An arginine on a helix of the target sits where the two chains of an antibody meet, touched by heavy and light loops alike. The target is a DUF4160 domain-containing protein from Alphaproteobacteria, and the site takes in that helix and a nearby strand. Our binder is an antibody Fv. Every structure and binding effect here is inferred by computation, and none has been measured.

The target sequence: MPVIFRQDGFRFFFYSNEGSPLEPIHVHVRKGEGDAKFWLSPVGLAASDGFDARTLRQLEKIVQDRATFIERAWHEHFG

The starting design: VH: QITLKESGPTLVKPTQTLTLTCTFSGFSLATRPSADSWIRQPPGKALEWLALILRLDMKVNNPSLKSRLTVTKDTSKNQVVLTMTNMDPVDTATYYCARVKGLGGLAYWGQGTLVTVSS VL: DIQMTQSPSSLSTSVGDRVTITCRASQGIDIYLAWYQQKPGKAPKLLIYEASKLQSGVASRFSGSGSGTDFTFTISSLQPEDVATYFCQQGLPDPLTFGQGTKLEIK

The predicted pose of the binder on its target:
Amino acid sequence: MPVIFRQDGFRFFFYSNEGSPLEPIHVHVRKGEGDAKFWLSPVGLAASDGFDARTLRQLEKIVQDRATFIERAWHEHFG
Amino acid sequence: QITLKESGPTLVKPTQTLTLTCTFSGFSLATRPSADSWIRQPPGKALEWLALILRLDMKVNNPSLKSRLTVTKDTSKNQVVLTMTNMDPVDTATYYCARVKGLGGLAYWGQGTLVTVSS
Amino acid sequence: DIQMTQSPSSLSTSVGDRVTITCRASQGIDIYLAWYQQKPGKAPKLLIYEASKLQSGVASRFSGSGSGTDFTFTISSLQPEDVATYFCQQGLPDPLTFGQGTKLEIK
Repeated sequence: MPVIFRQDGFRFFFYSNEGSPLEPIHVHVRKGEGDAKFWLSPVGLAASDGFDARTLRQLEKIVQDRATFIERAWHEHFG
Repeated sequence: QITLKESGPTLVKPTQTLTLTCTFSGFSLATRPSADSWIRQPPGKALEWLALILRLDMKVNNPSLKSRLTVTKDTSKNQVVLTMTNMDPVDTATYYCARVKGLGGLAYWGQGTLVTVSS
Repeated sequence: DIQMTQSPSSLSTSVGDRVTITCRASQGIDIYLAWYQQKPGKAPKLLIYEASKLQSGVASRFSGSGSGTDFTFTISSLQPEDVATYFCQQGLPDPLTFGQGTKLEIK
């Protein structure tokens, strides 16, 4: 479960088995008991548990601002 | 061994469009994904990142210049191309193409080309 | 945009001395900071990536450390060929941004 970066106590990571060529690029986010999944093309919330709406908006902005980095990291890990 | 070389005009008049080409040797743009960037450096000043392009032809322009920049990748010619519209004397700089290694650094740079914008 | 602030802007010291340059990011960038050396008329040369990893072919007297917002670049024993401008670059969010540089000279 490679963590690609951390920000504000959140961990942004990939699960090891998500590199299927047919699967859209996405990133998982965790902090404490909270968990979320974001698509990259386009950036958008896929699923979440344990985060409130304000936090989810914050996370989406972080993913948007780091989209090219996350895509480079995806290709480095799965590509 | 991987090399990058910028080519294009060295003198441009104000308002004209600049087109620069980065040609890769020792590496195929078609086979391994890479993040390829354009960077400029005005004489005696800090480097400024202009644009980045990924293997899926996903592109990001510096927001301060976004409407002026177009970056494309032609894998059949092994080239990355920058187009910058409405050139101004303040755009006088050395222009570099560079390739990102992994998640951090620009490990491969072209030699750079000085573009002077003058009447 | 993340601003990268280097200190000092210039430095003059002696061969054999330890050199320390710092870089501060206006927001957290995890470990995704690189250090470059640039000599006049040349393209930048990558020395350190991911804050502390030495690029292949780079002398071991160069090192880096830090995470988050505060980063340090060190030359353990300055050599004559190390006269150059050094700068940091963050590589986490777009746009990628560079420090203004530190000009290093020998007394």

Residues are numbered sequentially along each chain, without an antibody numbering scheme. Each mutant is built on, and compared with, the best design so far, which we call the template.

## Mutant 1: heavy position 103

We begin in the third heavy loop with p.Leu103Val. The leucine rests against Phe69, Arg72 and Ala73 on the target helix.

The swap is predicted to impair binding severely, so we set it aside. No reliable bound arrangement emerges. Valine is shorter and branches closer to the backbone, so it may simply fail to reach this patch.

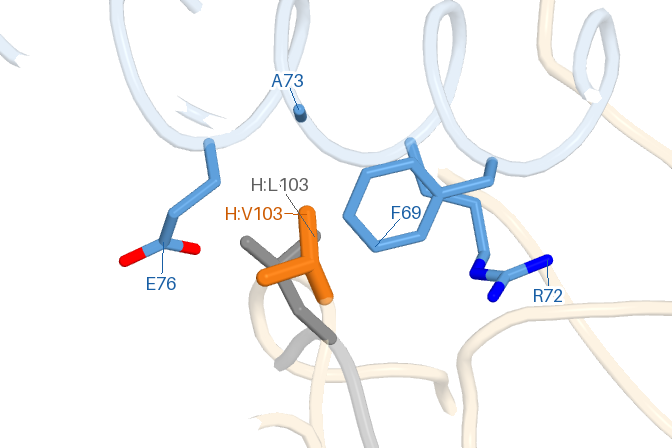
Heavy p.Leu103Val, with the old side chain in gray, the new one in orange, and target Phe69, Arg72, Ala73 and Glu76 in blue. The close-ups each come from a single predicted structure, whose polar contacts are dashed; some don't hold up in repeat predictions, and the text doesn't count them.

## Mutant 2: heavy position 103

Heavy p.Leu103Arg replaces the same leucine, beside target Phe69, Arg72 and Ala73, with a long, positively charged side chain.

This mutant comes out ahead in the prediction and becomes the template. The arginine still touches target Phe69 and Ala73 and adds a salt bridge to Glu76, although light Gly91 loses its backbone hydrogen bond to target Arg72. Its hydrocarbon stem probably stands in for leucine while its tip reaches the acid.

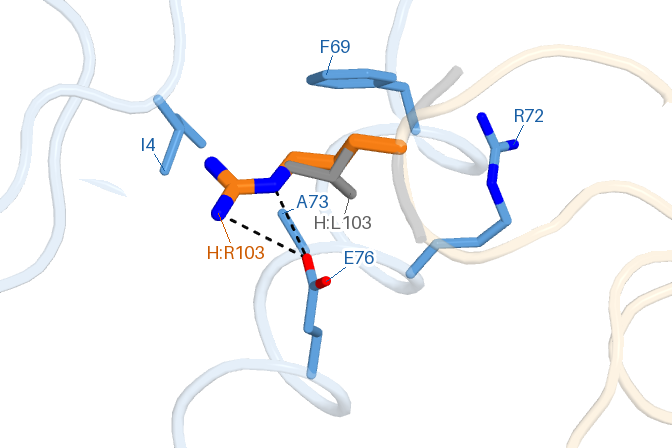
Heavy p.Leu103Arg among target Ile4, Phe69, Arg72, Ala73 and Glu76.

## Mutant 3: heavy position 58

In the second heavy loop, p.Met58Arg changes a methionine lying against target Thr68 and Glu71.

It scores far below the template, and methionine stays. With no trustworthy model of the complex, we have no contacts to explain why. A nearby glutamate is apparently not enough to make arginine fit.

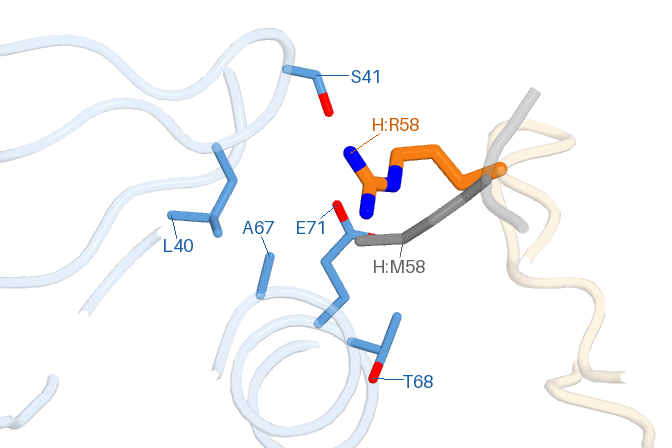
Heavy p.Met58Arg near target Leu40, Ala67, Thr68 and Glu71.

## Mutant 4: heavy position 54

Heavy p.Leu54Thr puts a smaller residue with a hydroxyl where leucine touches target Glu71.

The swap is predicted to improve binding greatly, and we carry it forward. Threonine nestles against target Thr68 and Glu71 and hydrogen-bonds to the latter. The backbones of heavy Arg55 and Leu56 now bond to that glutamate too, while Arg55 gives up its salt bridge there and meets target His75. A compact polar residue likely lets the whole loop settle around the carboxylate.

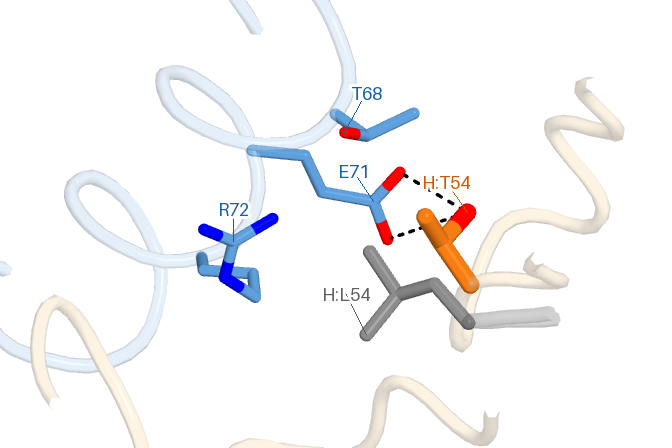
Heavy p.Leu54Thr with target Thr68, Glu71 and Arg72.

## Mutant 5: heavy position 52

Heavy Leu52 leans on target Thr68, and p.Leu52Phe exchanges it for an aromatic ring.

The mutant comes out far behind in the prediction and is dropped. Phenylalanine reaches target Arg72 as well as Thr68, but the backbone bond from heavy Arg55 to target Glu71 disappears. The extra bulk may push the loop out of position.

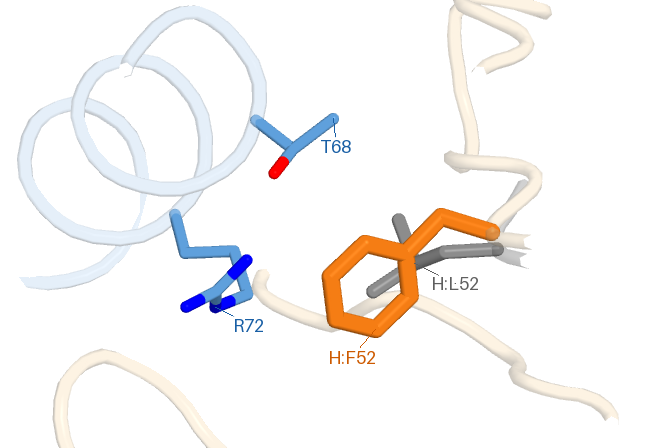
Heavy p.Leu52Phe beside target Thr68 and Arg72.

## Mutant 6: light positions 30 and 93

We cross to the light chain for p.Asp30Gly + p.Pro93Met. The aspartate touches target Phe5 and hydrogen-bonds to the backbone of Arg6, while the proline sits against target Asp65 and Arg66.

The pair scores below the template, which stands. Methionine keeps proline's partners, but glycine makes no lasting contact, and light Tyr32 slips off target Phe5. A looser hold on the strand is a plausible cause, though we cannot separate the swaps.

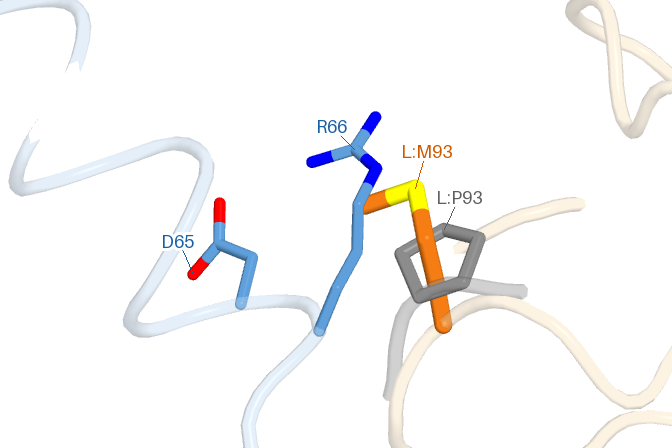
Light p.Pro93Met next to target Asp65 and Arg66.

## Mutant 7: heavy position 54

Heavy p.Thr54Tyr moves the hydroxyl to the end of a large ring. The threonine it replaces contacts target Thr68 and hydrogen-bonds to Glu71.

This is predicted to impair binding sharply, so threonine remains. The complex cannot be placed with confidence. Taken with the leucine result, this suggests the position needs small size, and that a hydroxyl alone is insufficient.

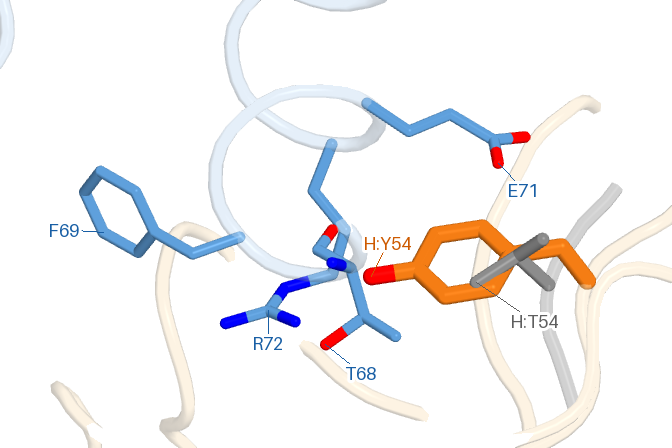
Heavy p.Thr54Tyr, overlaid on the template's pose, with target Thr68, Phe69, Glu71 and Arg72.

## Mutant 8: light position 32

Light p.Tyr32Phe removes the hydroxyl from a tyrosine that hydrogen-bonds to the backbone of target Ile4 and lies against Ile4, Phe5 and Phe69.

The prediction is essentially level, and we keep tyrosine. The ring still meets target Phe5 and Phe69, and heavy Arg103 now bonds to the target's Ile4 backbone, while light Asp30 leaves target Phe5. The hydroxyl seems dispensable, perhaps because the arginine compensates.

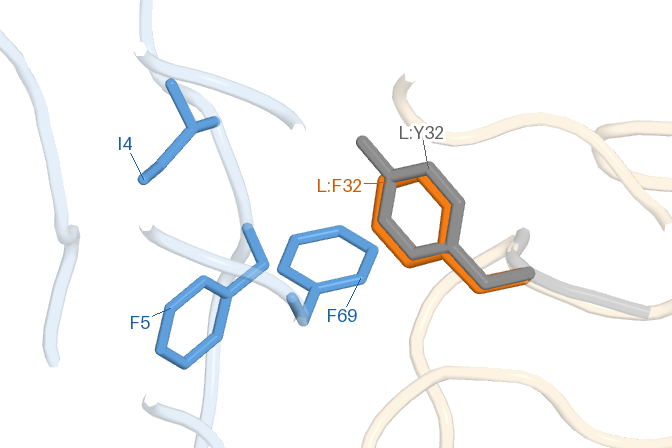
Light p.Tyr32Phe with target Ile4, Phe5 and Phe69.

## Mutant 9: light positions 28 and 30

Light p.Gly28Asn + p.Asp30Tyr enlarges two residues facing the strand. The glycine only grazes target Gln7, and the aspartate engages target Phe5 and the Arg6 backbone.

Together they score far below the template, and neither is kept. There is no dependable structure to inspect. Crowding or loss of the aspartate's hydrogen bond could contribute, but either swap might be responsible.

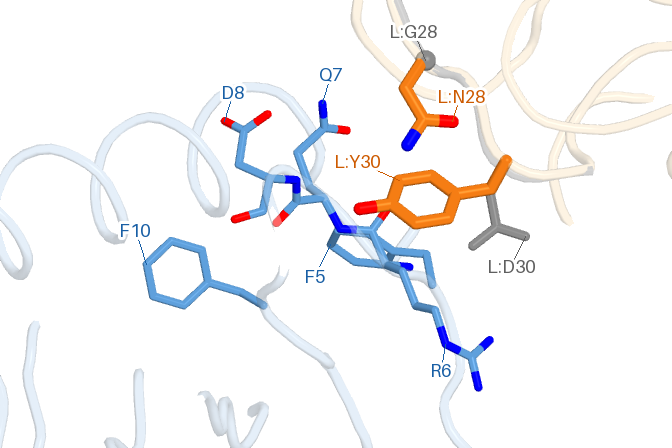
Light p.Gly28Asn + p.Asp30Tyr, overlaid on the template's pose, near target Phe5, Arg6 and Gln7.

## Mutant 10: heavy position 55 and light position 91

Now both chains change, with heavy p.Arg55Tyr + light p.Gly91Tyr. The arginine touches target His75 and bonds through its backbone to Glu71. In the current template, the glycine's backbone bonds to target Arg72.

The combination is predicted to improve binding and becomes the template. Both tyrosines preserve those contacts, and light Tyr91 adds packing against target Phe69. Heavy Arg103 takes over a backbone bond to target Arg72 from heavy Gly102 and settles against target Glu76. Fuller coverage of the helix may explain the gain, but neither swap can claim it alone.

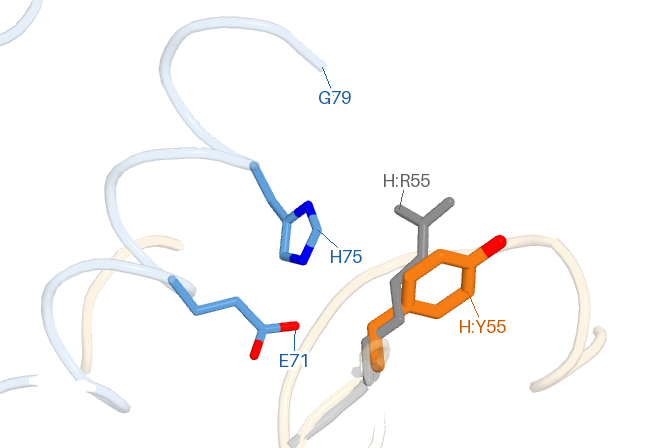
Heavy p.Arg55Tyr with target Glu71, His75 and Gly79.

## Mutant 11: heavy position 60

Heavy p.Val60Ala trims a valine that just brushes target Thr68.

It scores about even with the template, which keeps its valine. Alanine makes the same glancing contact, so this side chain probably contributes little.

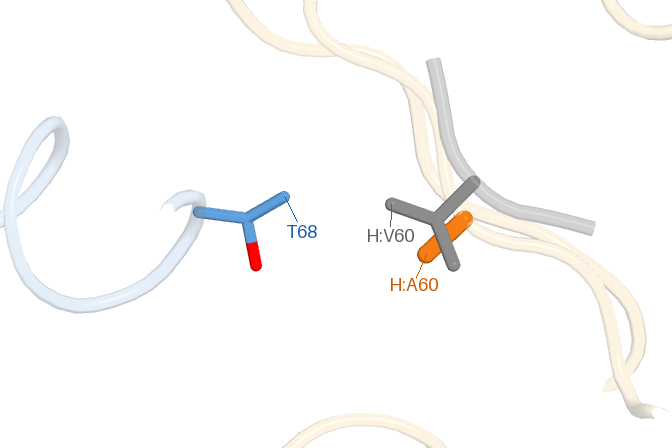
Heavy p.Val60Ala beside target Thr68.

## Mutant 12: heavy position 56

With heavy p.Leu56Tyr, we replace a leucine that touches target Ile25, Glu71 and His75 and bonds through its backbone to Glu71.

Predicted binding hardly moves, and leucine stays. Tyrosine reproduces all those contacts. The position appears to have room for either side chain, and the hydrogen bond needs only the backbone.

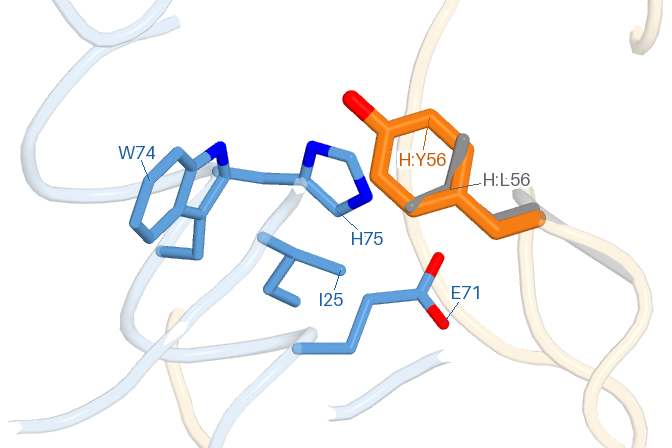
Heavy p.Leu56Tyr among target Ile25, Glu71, Trp74 and His75.

## Mutant 13: light position 32

Light p.Tyr32Asp substitutes a short acid for the tyrosine that covers target Phe5 and Phe69 and bonds to the Ile4 backbone.

This mutant comes out behind in the prediction and is not kept. Of those partners, aspartate retains only target Phe69. Since phenylalanine is tolerated here, the ring is probably what suits this hydrophobic patch.

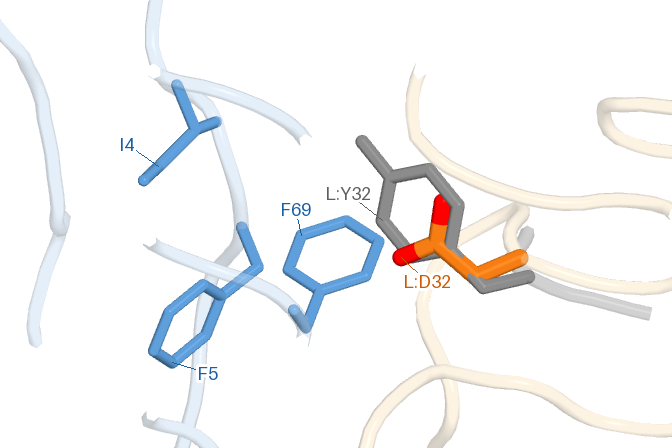
Light p.Tyr32Asp with target Ile4, Phe5 and Phe69.

## Mutant 14: heavy position 58

Heavy Met58 now lies across target Leu40, Ala67 and Thr68, and p.Met58Gly removes its side chain altogether.

The swap is predicted to impair binding, so the template holds. Glycine has no persistent contact, heavy Leu56 parts from target Ile25, and heavy Arg103 loses its backbone bond to target Arg72. Methionine likely both fills a nonpolar patch and steadies its loop.

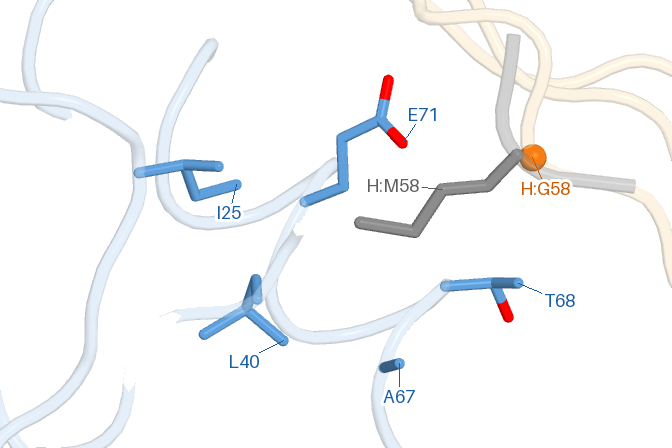
Heavy p.Met58Gly near target Ile25, Leu40, Ala67 and Thr68.

## Mutant 15: heavy positions 56 and 58

Heavy p.Leu56Tyr + p.Met58Arg changes both the leucine against target Ile25, Glu71 and His75 and the methionine against target Leu40, Ala67 and Thr68.

The pair scores below the template and is set aside. Arginine forms a salt bridge with target Glu71 and hydrogen bonds to Ser41 and the Leu40 backbone. Yet the new tyrosine misses target Ile25 and His75, and heavy Tyr55 loses its hold on target Glu71 and His75. Because the tyrosine swap alone is neutral, arginine is the likelier cause, perhaps by disturbing the loop around the glutamate.

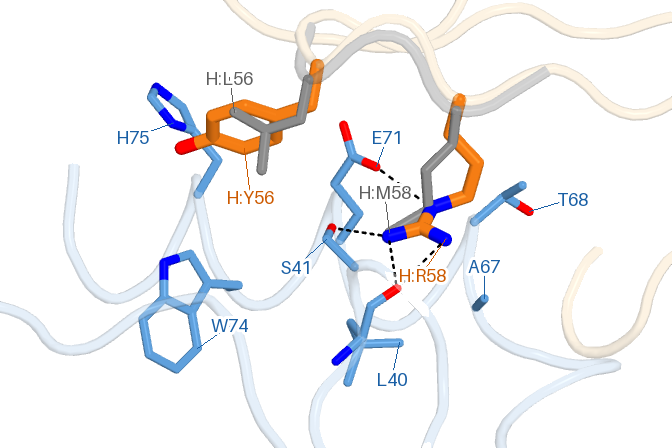
Heavy p.Leu56Tyr + p.Met58Arg with target Leu40, Ser41, Glu71 and His75.

## Mutant 16: heavy position 58 and light position 94

Consider heavy p.Met58Trp + light p.Asp94Thr. The methionine spans target Leu40, Ala67 and Thr68. The aspartate touches and hydrogen-bonds to target Thr68, and pairs backbone to backbone with Asp65.

In the prediction this mutant comes out behind, and we keep neither swap. Tryptophan retains target Leu40 and Ala67, and threonine adds a bond to the target's Asp65 backbone, but both lose Thr68. Backbone bonds to target Arg72 also rearrange. Uncovering target Thr68 may be the cost, though the blame cannot be divided.

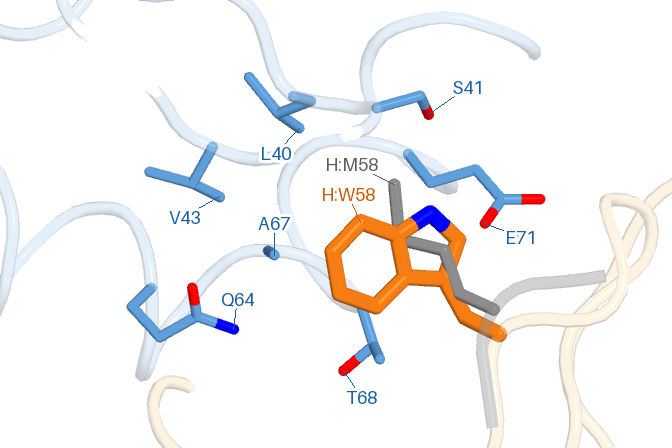
Heavy p.Met58Trp among target Leu40, Ala67, Thr68 and Glu71.

## Mutant 17: light position 92

Light p.Leu92Asn puts a polar residue of similar size where leucine nestles among target Phe5, Arg66 and Phe69.

It is predicted to impair binding, and leucine remains. Asparagine keeps target Arg66 and Phe69 but loses Phe5, and light Asp30 lets go of the strand. An amide is presumably a poor match for these aromatic neighbours.

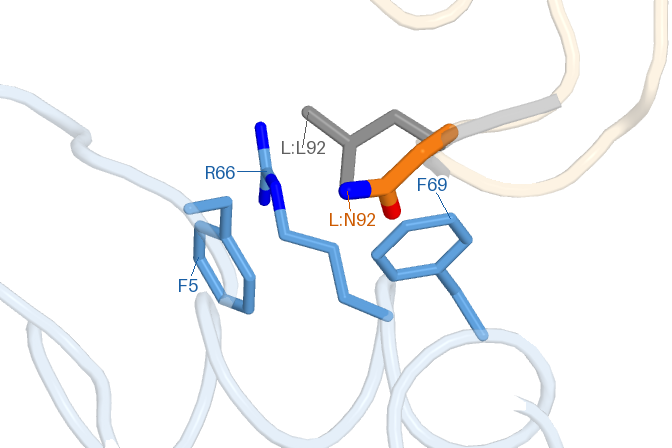
Light p.Leu92Asn with target Phe5, Arg66 and Phe69.

## Mutant 18: heavy position 52

Heavy p.Leu52Tyr places a ring with a hydroxyl where leucine meets target Thr68.

The mutant scores far below the template and is dropped. Tyrosine still touches target Thr68, but backbone bonds from heavy Tyr55 to target Glu71 and from heavy Arg103 to target Arg72 are lost. Phenylalanine here costs the same bond to the glutamate, suggesting that either ring crowds the loop.

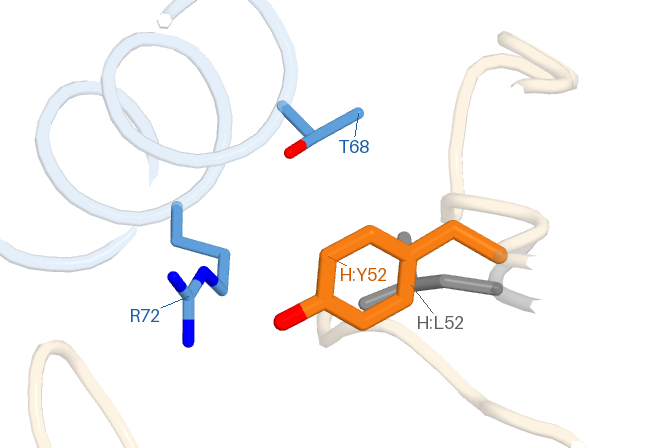
Heavy p.Leu52Tyr beside target Thr68 and Arg72.

## The resulting design

The best design overall carries heavy p.Leu54Thr + p.Arg55Tyr + p.Leu103Arg and light p.Gly91Tyr. It comes out far ahead of the start in the prediction, with a confidently modelled interface.

Its sequence: VH: QITLKESGPTLVKPTQTLTLTCTFSGFSLATRPSADSWIRQPPGKALEWLALITYLDMKVNNPSLKSRLTVTKDTSKNQVVLTMTNMDPVDTATYYCARVKGRGGLAYWGQGTLVTVSS VL: DIQMTQSPSSLSTSVGDRVTITCRASQGIDIYLAWYQQKPGKAPKLLIYEASKLQSGVASRFSGSGSGTDFTFTISSLQPEDVATYFCQQYLPDPLTFGQGTKLEIK

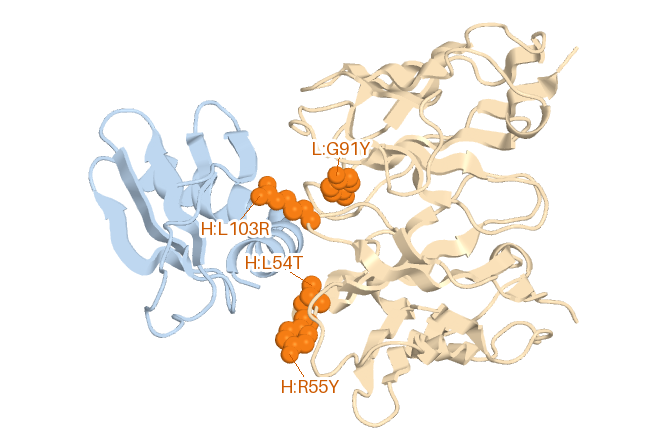
The whole final complex, with the target in pale blue, the binder in pale orange and the side chains that differ from the start as orange spheres.

So what does this target want? Along its helix, the predictions favor a small hydrogen-bonding residue at heavy 54, which joins the backbones of heavy 55 and 56 around target Glu71. At heavy 103 they favor a long, positive side chain that lies over target Phe69 and Ala73 and reaches Glu76. Tyrosines at heavy 55 and light 91 are favored as a pair.

Around target Phe5 and Phe69, the preference is for nonpolar cover, from an aromatic ring at light 32 and leucine at light 92. Near target Thr68, it is for leucine at heavy 52 and methionine at heavy 58. The aspartates at light 30 and 94 look worth keeping, although neither is tested alone. Heavy 56 tolerates tyrosine, and heavy 60 tolerates alanine.

The predictions argue against rings at heavy 52 or 54, valine at heavy 103, glycine or arginine at heavy 58, and short polar residues at light 32 or 92. They also disfavor gaining a contact at the expense of the backbone hydrogen bonds around target Glu71.